Researcher: The target is thioredoxin from Negativicoccus succinicivorans, a small redox protein. The site is a patch of loops beside its active-site cysteines, plus a neighbouring helix.

Target: MANITEITTAQEFESEVKSEKGAVLVDFWASWCGPCKMITPVVDKLAEEYAGKIKVVKVNVDEGGDLAGQMDVMGVPSLIFFQNGEEVKRIVGNRPDELKAAFAEYAK

Starting minibinder: SRIERAARRLRRFIRELGDYSEEELENLVDLFESYAKAYDGEEGAEHHLRHFMRVLEYNARERRARR

Modelled complex:
Amino acid sequence: MANITEITTAQEFESEVKSEKGAVLVDFWASWCGPCKMITPVVDKLAEEYAGKIKVVKVNVDEGGDLAGQMDVMGVPSLIFFQNGEEVKRIVGNRPDELKAAFAEYAK
Amino acid sequence: SRIERAARRLRRFIRELGDYSEEELENLVDLFESYAKAYDGEEGAEHHLRHFMRVLEYNARERRARR
Repeated sequence: MANITEITTAQEFESEVKSEKGAVLVDFWASWCGPCKMITPVVDKLAEEYAGKIKVVKVNVDEGGDLAGQMDVMGVPSLIFFQNGEEVKRIVGNRPDELKAAFAEYAK
Repeated sequence: SRIERAARRLRRFIRELGDYSEEELENLVDLFESYAKAYDGEEGAEHHLRHFMRVLEYNARERRARR
């Protein structure tokens, strides 16, 4: 799925998330995380469906550990919606129905 | 279990950092165990511990910087 940006650094977070005026989903994940593997296809499909309305950014916590610390991401998956650079919702765990509803809400 | 061993290691790590109270320590270990139950059982415990420790170390550095 083509429209997902992967980041690791605080500088990338500033430019890709905090400076974005629209809606951004930030997906904190890890390869050792079973629930991440379950929600990934849902995230990928929603990213395609809402292309142009919600920007999707992914952070692998094994590579972006300082960013995970900055955002207080103690566990994965953590799916965090931003609007105009401010956190508006955080979903922890494999919760596909809640994720779908949040995409619909913040695409307005 | 691997989760129990990881929790014991986490306690020792938090105490060695020295930036957290005993109440904070117990809450963090409880949180760690809660997340570990949601992951791929015992297989992910070591990776999860490493991640948890990294976040705690980051937060400890931030606490010291604010003094």

How do they fit together?

Modeller: All structures and binding outcomes here are computed, not measured. The binder's second helix lays L31 and Y35 against target M74, and Y39, in the following loop, reaches target W32, P35 and V76. On its third helix, H47, H48 and H51 meet target W32, while F52, V55 and L56 gather around target M74. Its R54, Y58 and R61 line the target helix running from G65 to Q70.

Researcher: Do the swaps Y35R, G44A and H48F compromise predicted binding relative to the start?

Modeller: No, they bring a large predicted improvement, and all three are carried forward. Phenylalanine 48 keeps the histidine's contact with target W32, and a greasier ring may suit that tryptophan. Binder A44 grazes W32 too and probably steadies its own helix. R35 only brushes target M74, G75 and V92, where tyrosine packed. No single swap can take the credit.

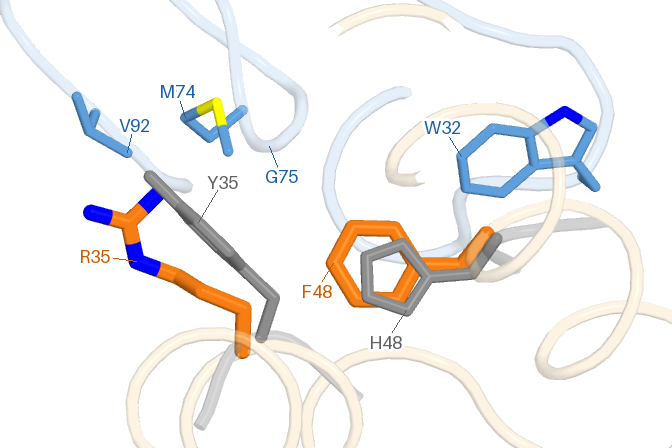
Y35R and H48F near target W32, M74, G75 and V92, with old side chains gray, new ones orange and target residues blue. In every panel, a dashed line is a polar contact in that particular model; a bond that most other predictions lack is treated as absent in the text.

Researcher: Would L28W, L31V and R61Q be a step backward from that design?

Modeller: Yes, predicted binding worsens. Binder W28 rests on target M74, which leucine hardly reached, but the shorter V31 loses that methionine. Neutral Q61 also gives up the salt bridge to target D66.

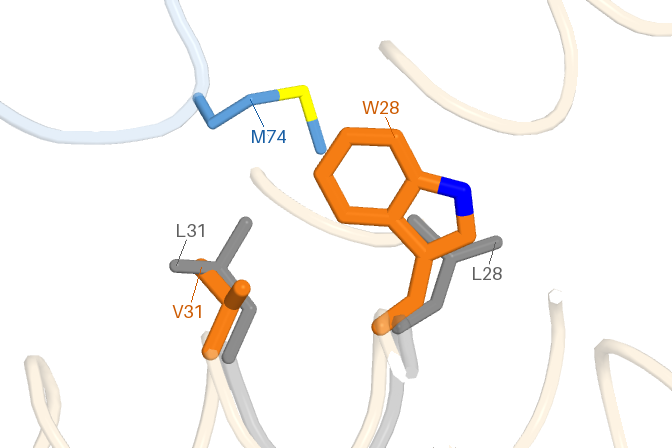
L28W and L31V beside target M74.

Researcher: What happens to predicted affinity with L31I, A38G and L56G?

Modeller: It falls steeply, and the mutant has no reliable pose. Both leucines lay against target M74, and the alanine skimmed target P35. Putting glycines into helices may loosen the binder itself.

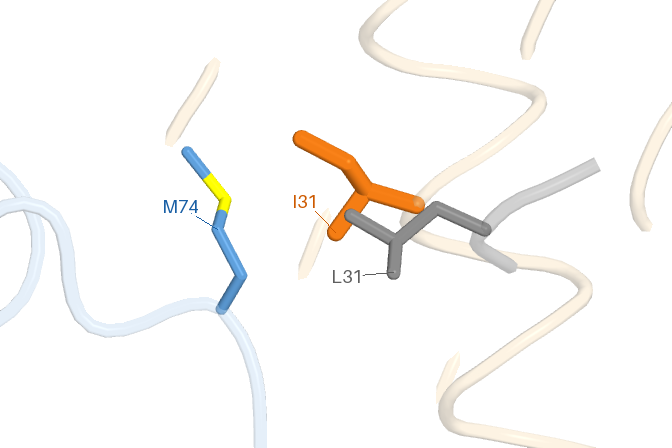
L31I beside target M74.

Researcher: Claim: the L31Y, F52H, Y58Q mutant binds better than the best design so far. Agree?

Modeller: Disagree; it is predicted to bind far worse, and its placement is uncertain. Binder L31 and F52 gave target M74 nonpolar neighbours, so more polar replacements may suit it poorly. Glutamine also removes the ring that covered target D66, G69 and Q70.

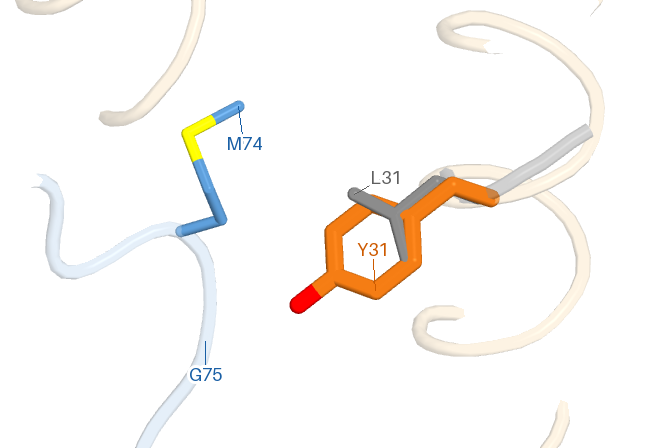
L31Y, laid onto the earlier design's pose, near target M74 and G75.

Researcher: Would L28I, Y39W and H47I leave the binder binding any differently?

Modeller: Yes, far more weakly by prediction, with no trustworthy pose. Binder L28 grazed target M74, and H47 touched target W32. Y39 sat among target W32, C33, P35 and V76, hydrogen-bonding to the V76 backbone. Tryptophan is bulkier and lacks the hydroxyl, so it may not fit there.

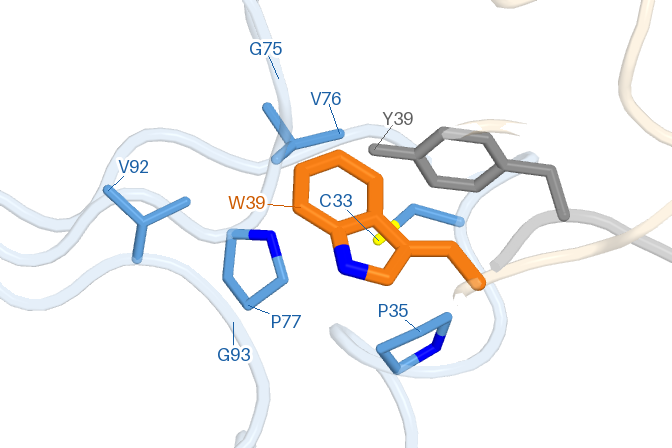
Y39W, laid onto the earlier design's pose, near target C33, P35 and V76.

Researcher: Statement: H51E, L56M and N59H would impair recognition of the target. True?

Modeller: True, predicted recognition suffers. Binder E51 still touches target W32 and V61 but loses the hydrogen bond to the V73 backbone, and a charge may be unwelcome among those nonpolar residues. M56 keeps the contact with target M74. New hydrogen bonds, from binder H59 to target G69 and D72 and from binder R35 to the target M74 backbone, apparently cannot compensate.

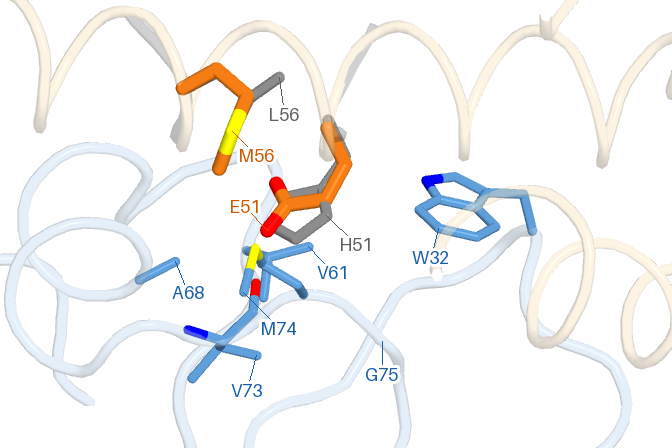
H51E and L56M near target W32, V61, V73 and M74.

Researcher: Do L28I, V55A and Y58F compromise binding?

Modeller: Yes, severely in the prediction, which finds no dependable pose. Binder V55 fitted against target G69 and M74, and alanine may leave a gap. The other swaps alter a faint contact with M74 and remove the hydroxyl from the ring over the target helix.

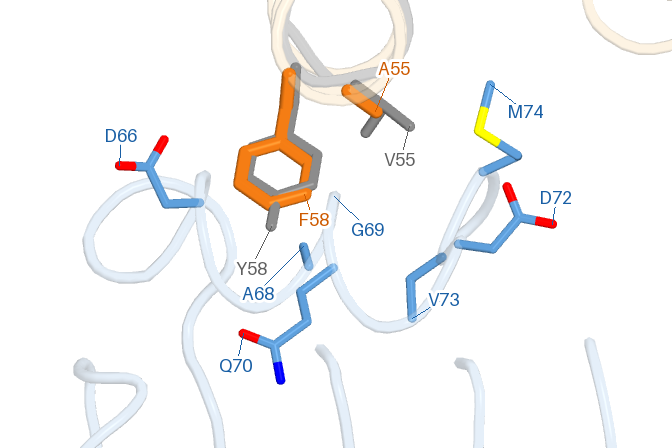
Y58F and V55A near target D66, G69, Q70 and M74.

Researcher: Would L28I, Y39M and Y58F be a step backward?

Modeller: Yes, a long one for predicted binding. Binder M39 retains target W32 and C33 but loses P35, V76 and the backbone hydrogen bond. I28 and F58 keep their predecessors' contacts, which points toward position 39, although the bridge from binder R61 to target D66 also disappears.

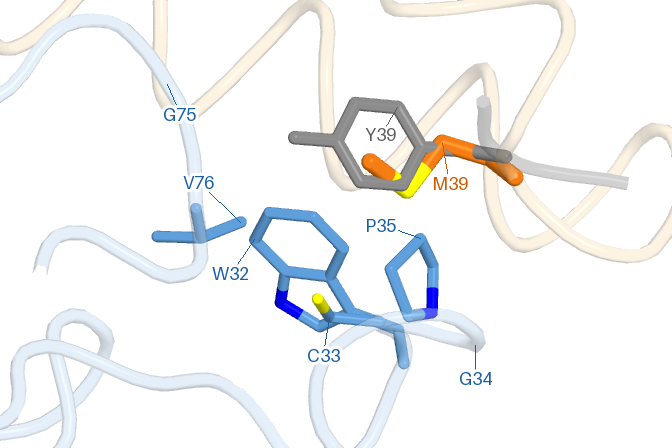
Y39M near target W32, C33, P35 and V76.

Researcher: What happens to affinity with H47K, N59R and E62V?

Modeller: Predicted affinity rises, making this the best design so far, and later mutants build on it. Binder N59 only skimmed target G69 and D72, whereas the long, positive arginine forms a salt bridge with D72. That is the likeliest cause, though it is not isolated. Binder K47 lies on target W32 as histidine did, and position 62 has no lasting contact either way.

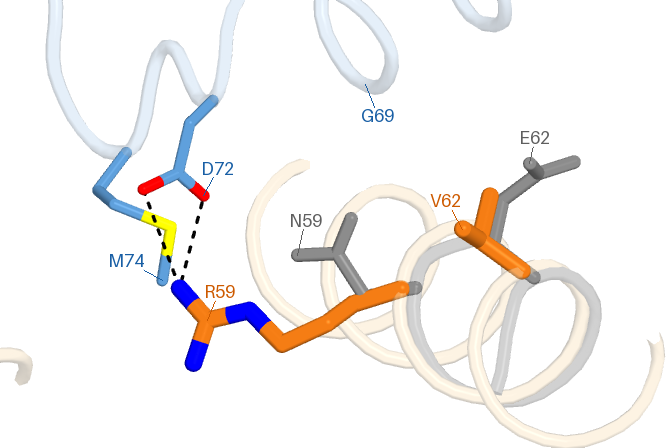
N59R and E62V with target G69, D72 and M74.

Researcher: Claim: the A38I, V55A, Y58K mutant is a better binder. Agree?

Modeller: Disagree; predicted binding is much weaker. Binder A55 loses target G69, and K58 loses target Q70. I38 now presses on target P35, but binder Y39 comes off that proline, perhaps crowded out. Binder L31 and R61 also lose their partners.

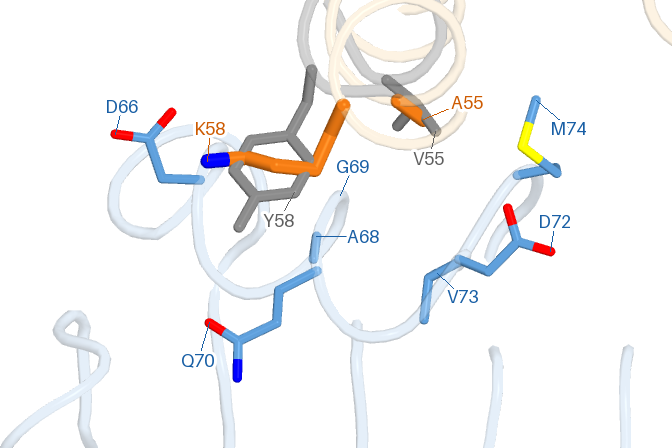
Y58K and V55A near target D66, G69, Q70 and M74.

Researcher: Would H51I, R54N and V55L change how it binds?

Modeller: Yes, it is expected to bind much more weakly. Binder I51 loses target W32 and the V73 hydrogen bond. N54 trades a bond to the target V61 backbone for bonds to G65 and D66, and L55 spreads onto target D72 and V73. Meanwhile binder Y58 and R61 leave target D66, so the added contacts may reflect a shifted fit.

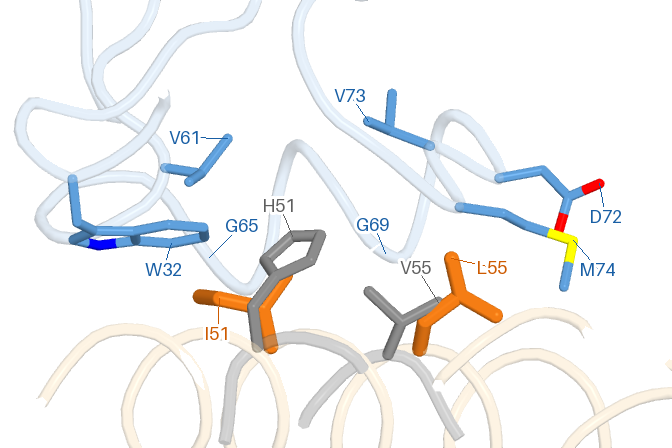
V55L and H51I near target W32, V61, G69, V73 and M74.

Researcher: Statement: F48W, R54L and V55W would impair recognition. True?

Modeller: True, and the predicted damage is large. Binder W48 extends to target M74 and G75, while W55 hydrogen-bonds to target D72 but leaves G69. L54 cannot bond to the target V61 backbone. The bulky rings may displace their neighbours, since binder L31, Y39 and H51 lose hold of target M74, P35 and W32 respectively.

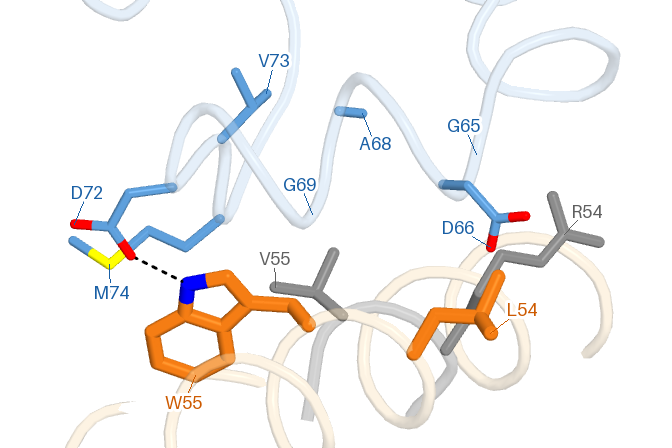
V55W and R54L near target G65, G69, D72 and M74.

Researcher: Do K47H, R50K and H51F compromise binding?

Modeller: No, the mutant roughly matches the best design so far in the prediction, and is not adopted. Binder F51 gives up the backbone hydrogen bond but keeps target W32 and V61 and nestles against A68, V73 and M74. Wider nonpolar packing may offset the lost bond. Binder position 47 stays on target W32, and 50 stays clear of the target.

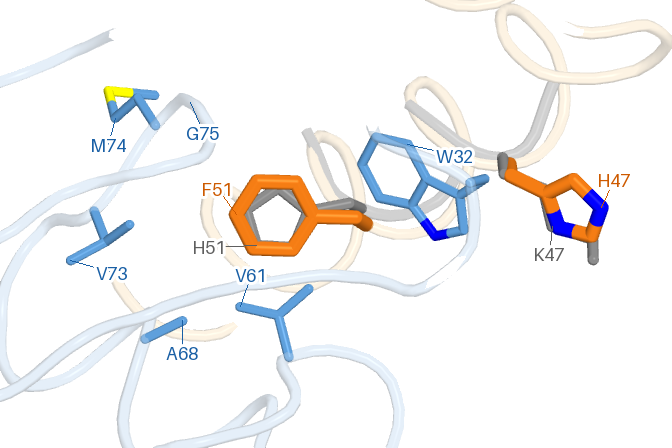
H51F and K47H near target W32, V61, A68, V73 and M74.

Researcher: Would H51Q, V55I and R59S be a step backward?

Modeller: Yes, predicted binding worsens greatly. Binder Q51 loses target W32 and the V73 hydrogen bond, and S59 is too short and uncharged to bridge to target D72. I55 adds contact with target V73, but binder Y58 and R61 slip off target D66.

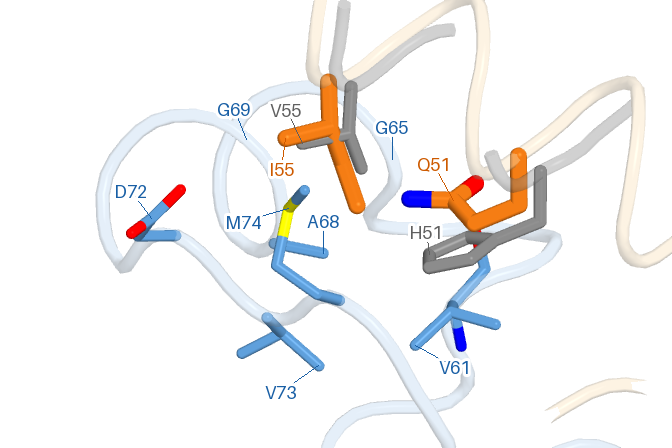
V55I and H51Q near target V61, G69, V73 and M74.

Researcher: What happens to affinity with L31W, K47V and F48M?

Modeller: Predicted affinity drops sharply. Binder V47 and M48 still touch target W32, though without a ring at 48, and W31 reaches target G75 as well as M74. Its bulk may shift the binder, as V55 leaves target G69 and R61 loses target D66.

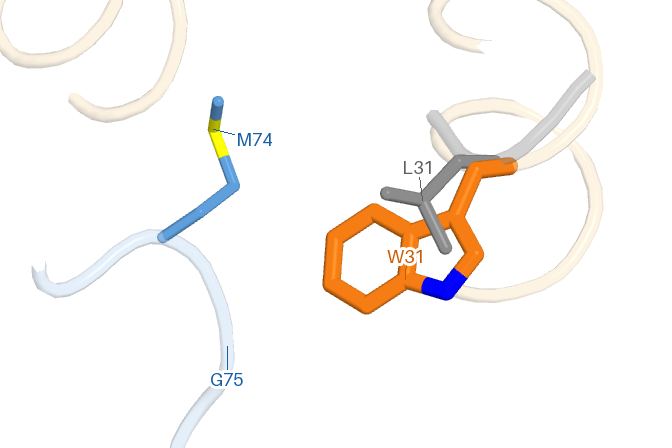
L31W near target M74 and G75, with the old binder laid onto the new pose.

Researcher: Claim: the K47F, F52L, R54V mutant binds better. Agree?

Modeller: Disagree; it is modelled as binding worse. Binder F47 and L52 keep target W32 and M74 respectively, but V54 cannot hydrogen-bond to the target V61 backbone. Binder R35 and D40 gain backbone bonds, while L31 loses target M74, and Y58 and R61 lose target D66.

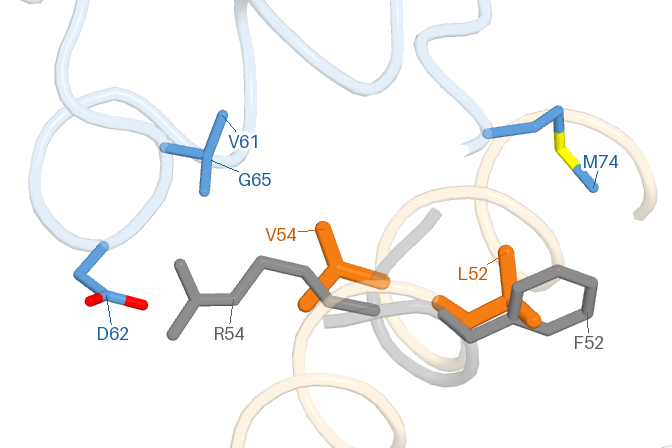
R54V and F52L near target V61, G65 and M74.

Researcher: Would R35K, K47H and A60Y make any difference to binding?

Modeller: Yes, it is predicted to weaken. Binder K35 settles on target G75, where arginine only brushed V92. H47 stays on target W32, and Y60 makes no lasting contact. Binder D40 gains a salt bridge to target K37, but L31 leaves target M74, and Y58 and R61 leave target D66. The swapped residues' own contacts do not explain this.

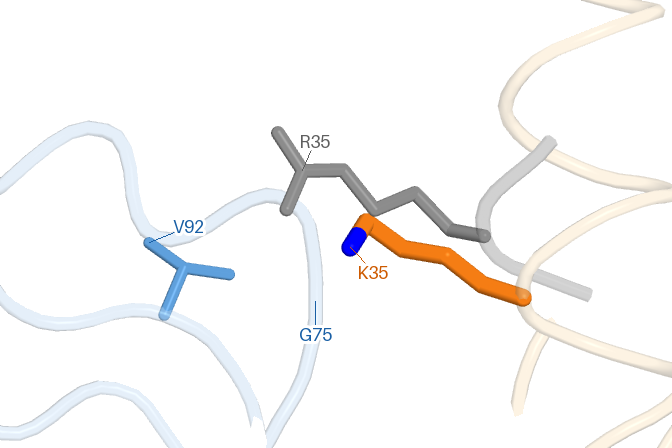
R35K near target G75 and V92.

Researcher: Statement: A38P, F52W and L56F would impair recognition. True?

Modeller: True, heavily so in the prediction. Binder W52 adds a hydrogen bond to the target M74 backbone, F56 closes on that methionine, and P38 meets target P35. Yet binder L31 and Y39 lose those same target residues. Crowding is plausible, and proline may distort the helix.

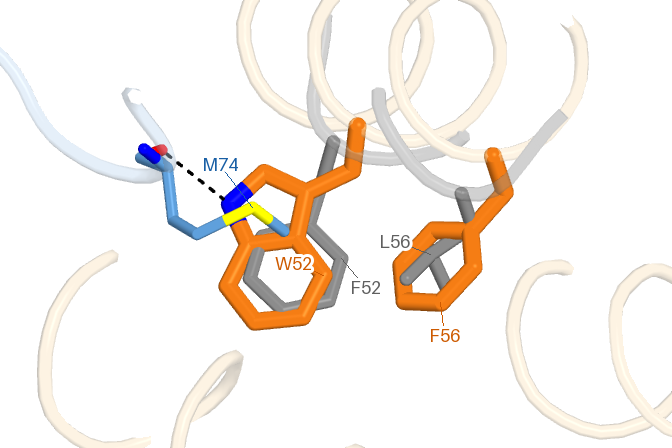
F52W and L56F beside target M74.

Researcher: Do Y39H, F48W and R61K compromise binding?

Modeller: Yes, predicted binding is far poorer. The smaller binder H39 keeps only target P35, losing W32, C33 and V76 along with the backbone hydrogen bond. W48 spreads to target G75 and V76, but K61, despite its charge, forms no bridge to target D66.

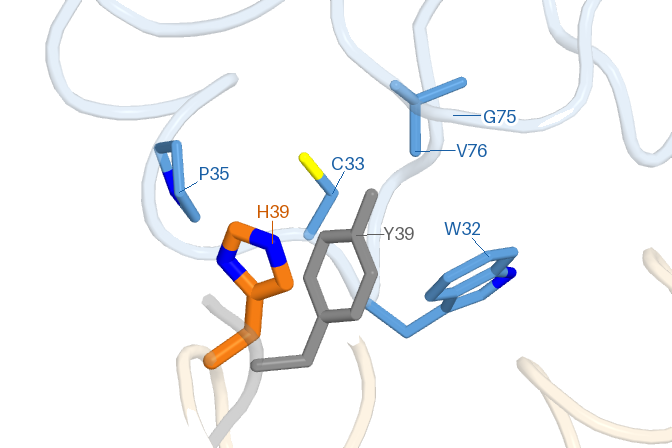
Y39H near target W32, C33, P35 and V76.

Researcher: Which design is best overall?

Modeller: The one carrying Y35R, G44A, H48F, H47K, N59R and E62V. It has a confidently modelled interface and is predicted to bind far better than the start.

Final sequence: SRIERAARRLRRFIRELGDYSEEELENLVDLFESRAKAYDGEEAAEKFLRHFMRVLEYRARVRRARR

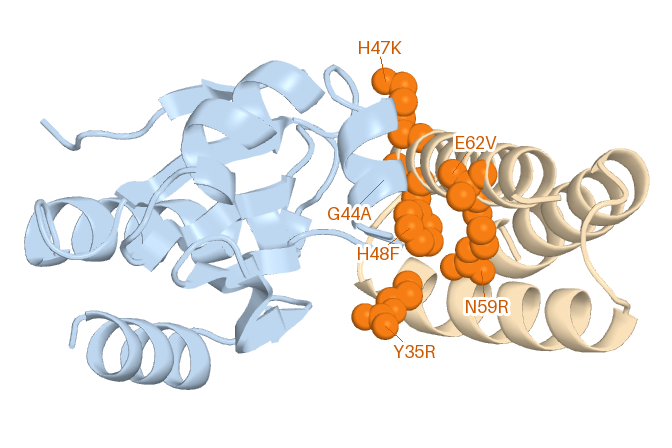
The final complex, with the target pale blue, the binder pale orange and side chains that differ from the start as orange spheres.

Researcher: So what does this target want from a binder?

Modeller: The swaps came in groups, so each preference is an inference. Around target W32, the predictions favor tyrosine at binder 39, which both packs and bonds to the target V76 backbone, and phenylalanine at 48. Binder 51 seems to need a ring, histidine or phenylalanine, while 47 accepts lysine or histidine.

Target M74 appears to prefer snug nonpolar neighbours: binder L31, F52 and V55, with L56 close by. Along the target helix, the predictions favor binder Y58 lying over G69, R54 bonding to the nearby V61 backbone, and arginines at 59 and 61 pairing with target D72 and D66.

They argue against putting glycine or proline into the binder's helices, replacing its Y39, changing the size of its V55, or crowding target M74 with tryptophans. Extra contacts are no bargain when they come at the cost of established ones.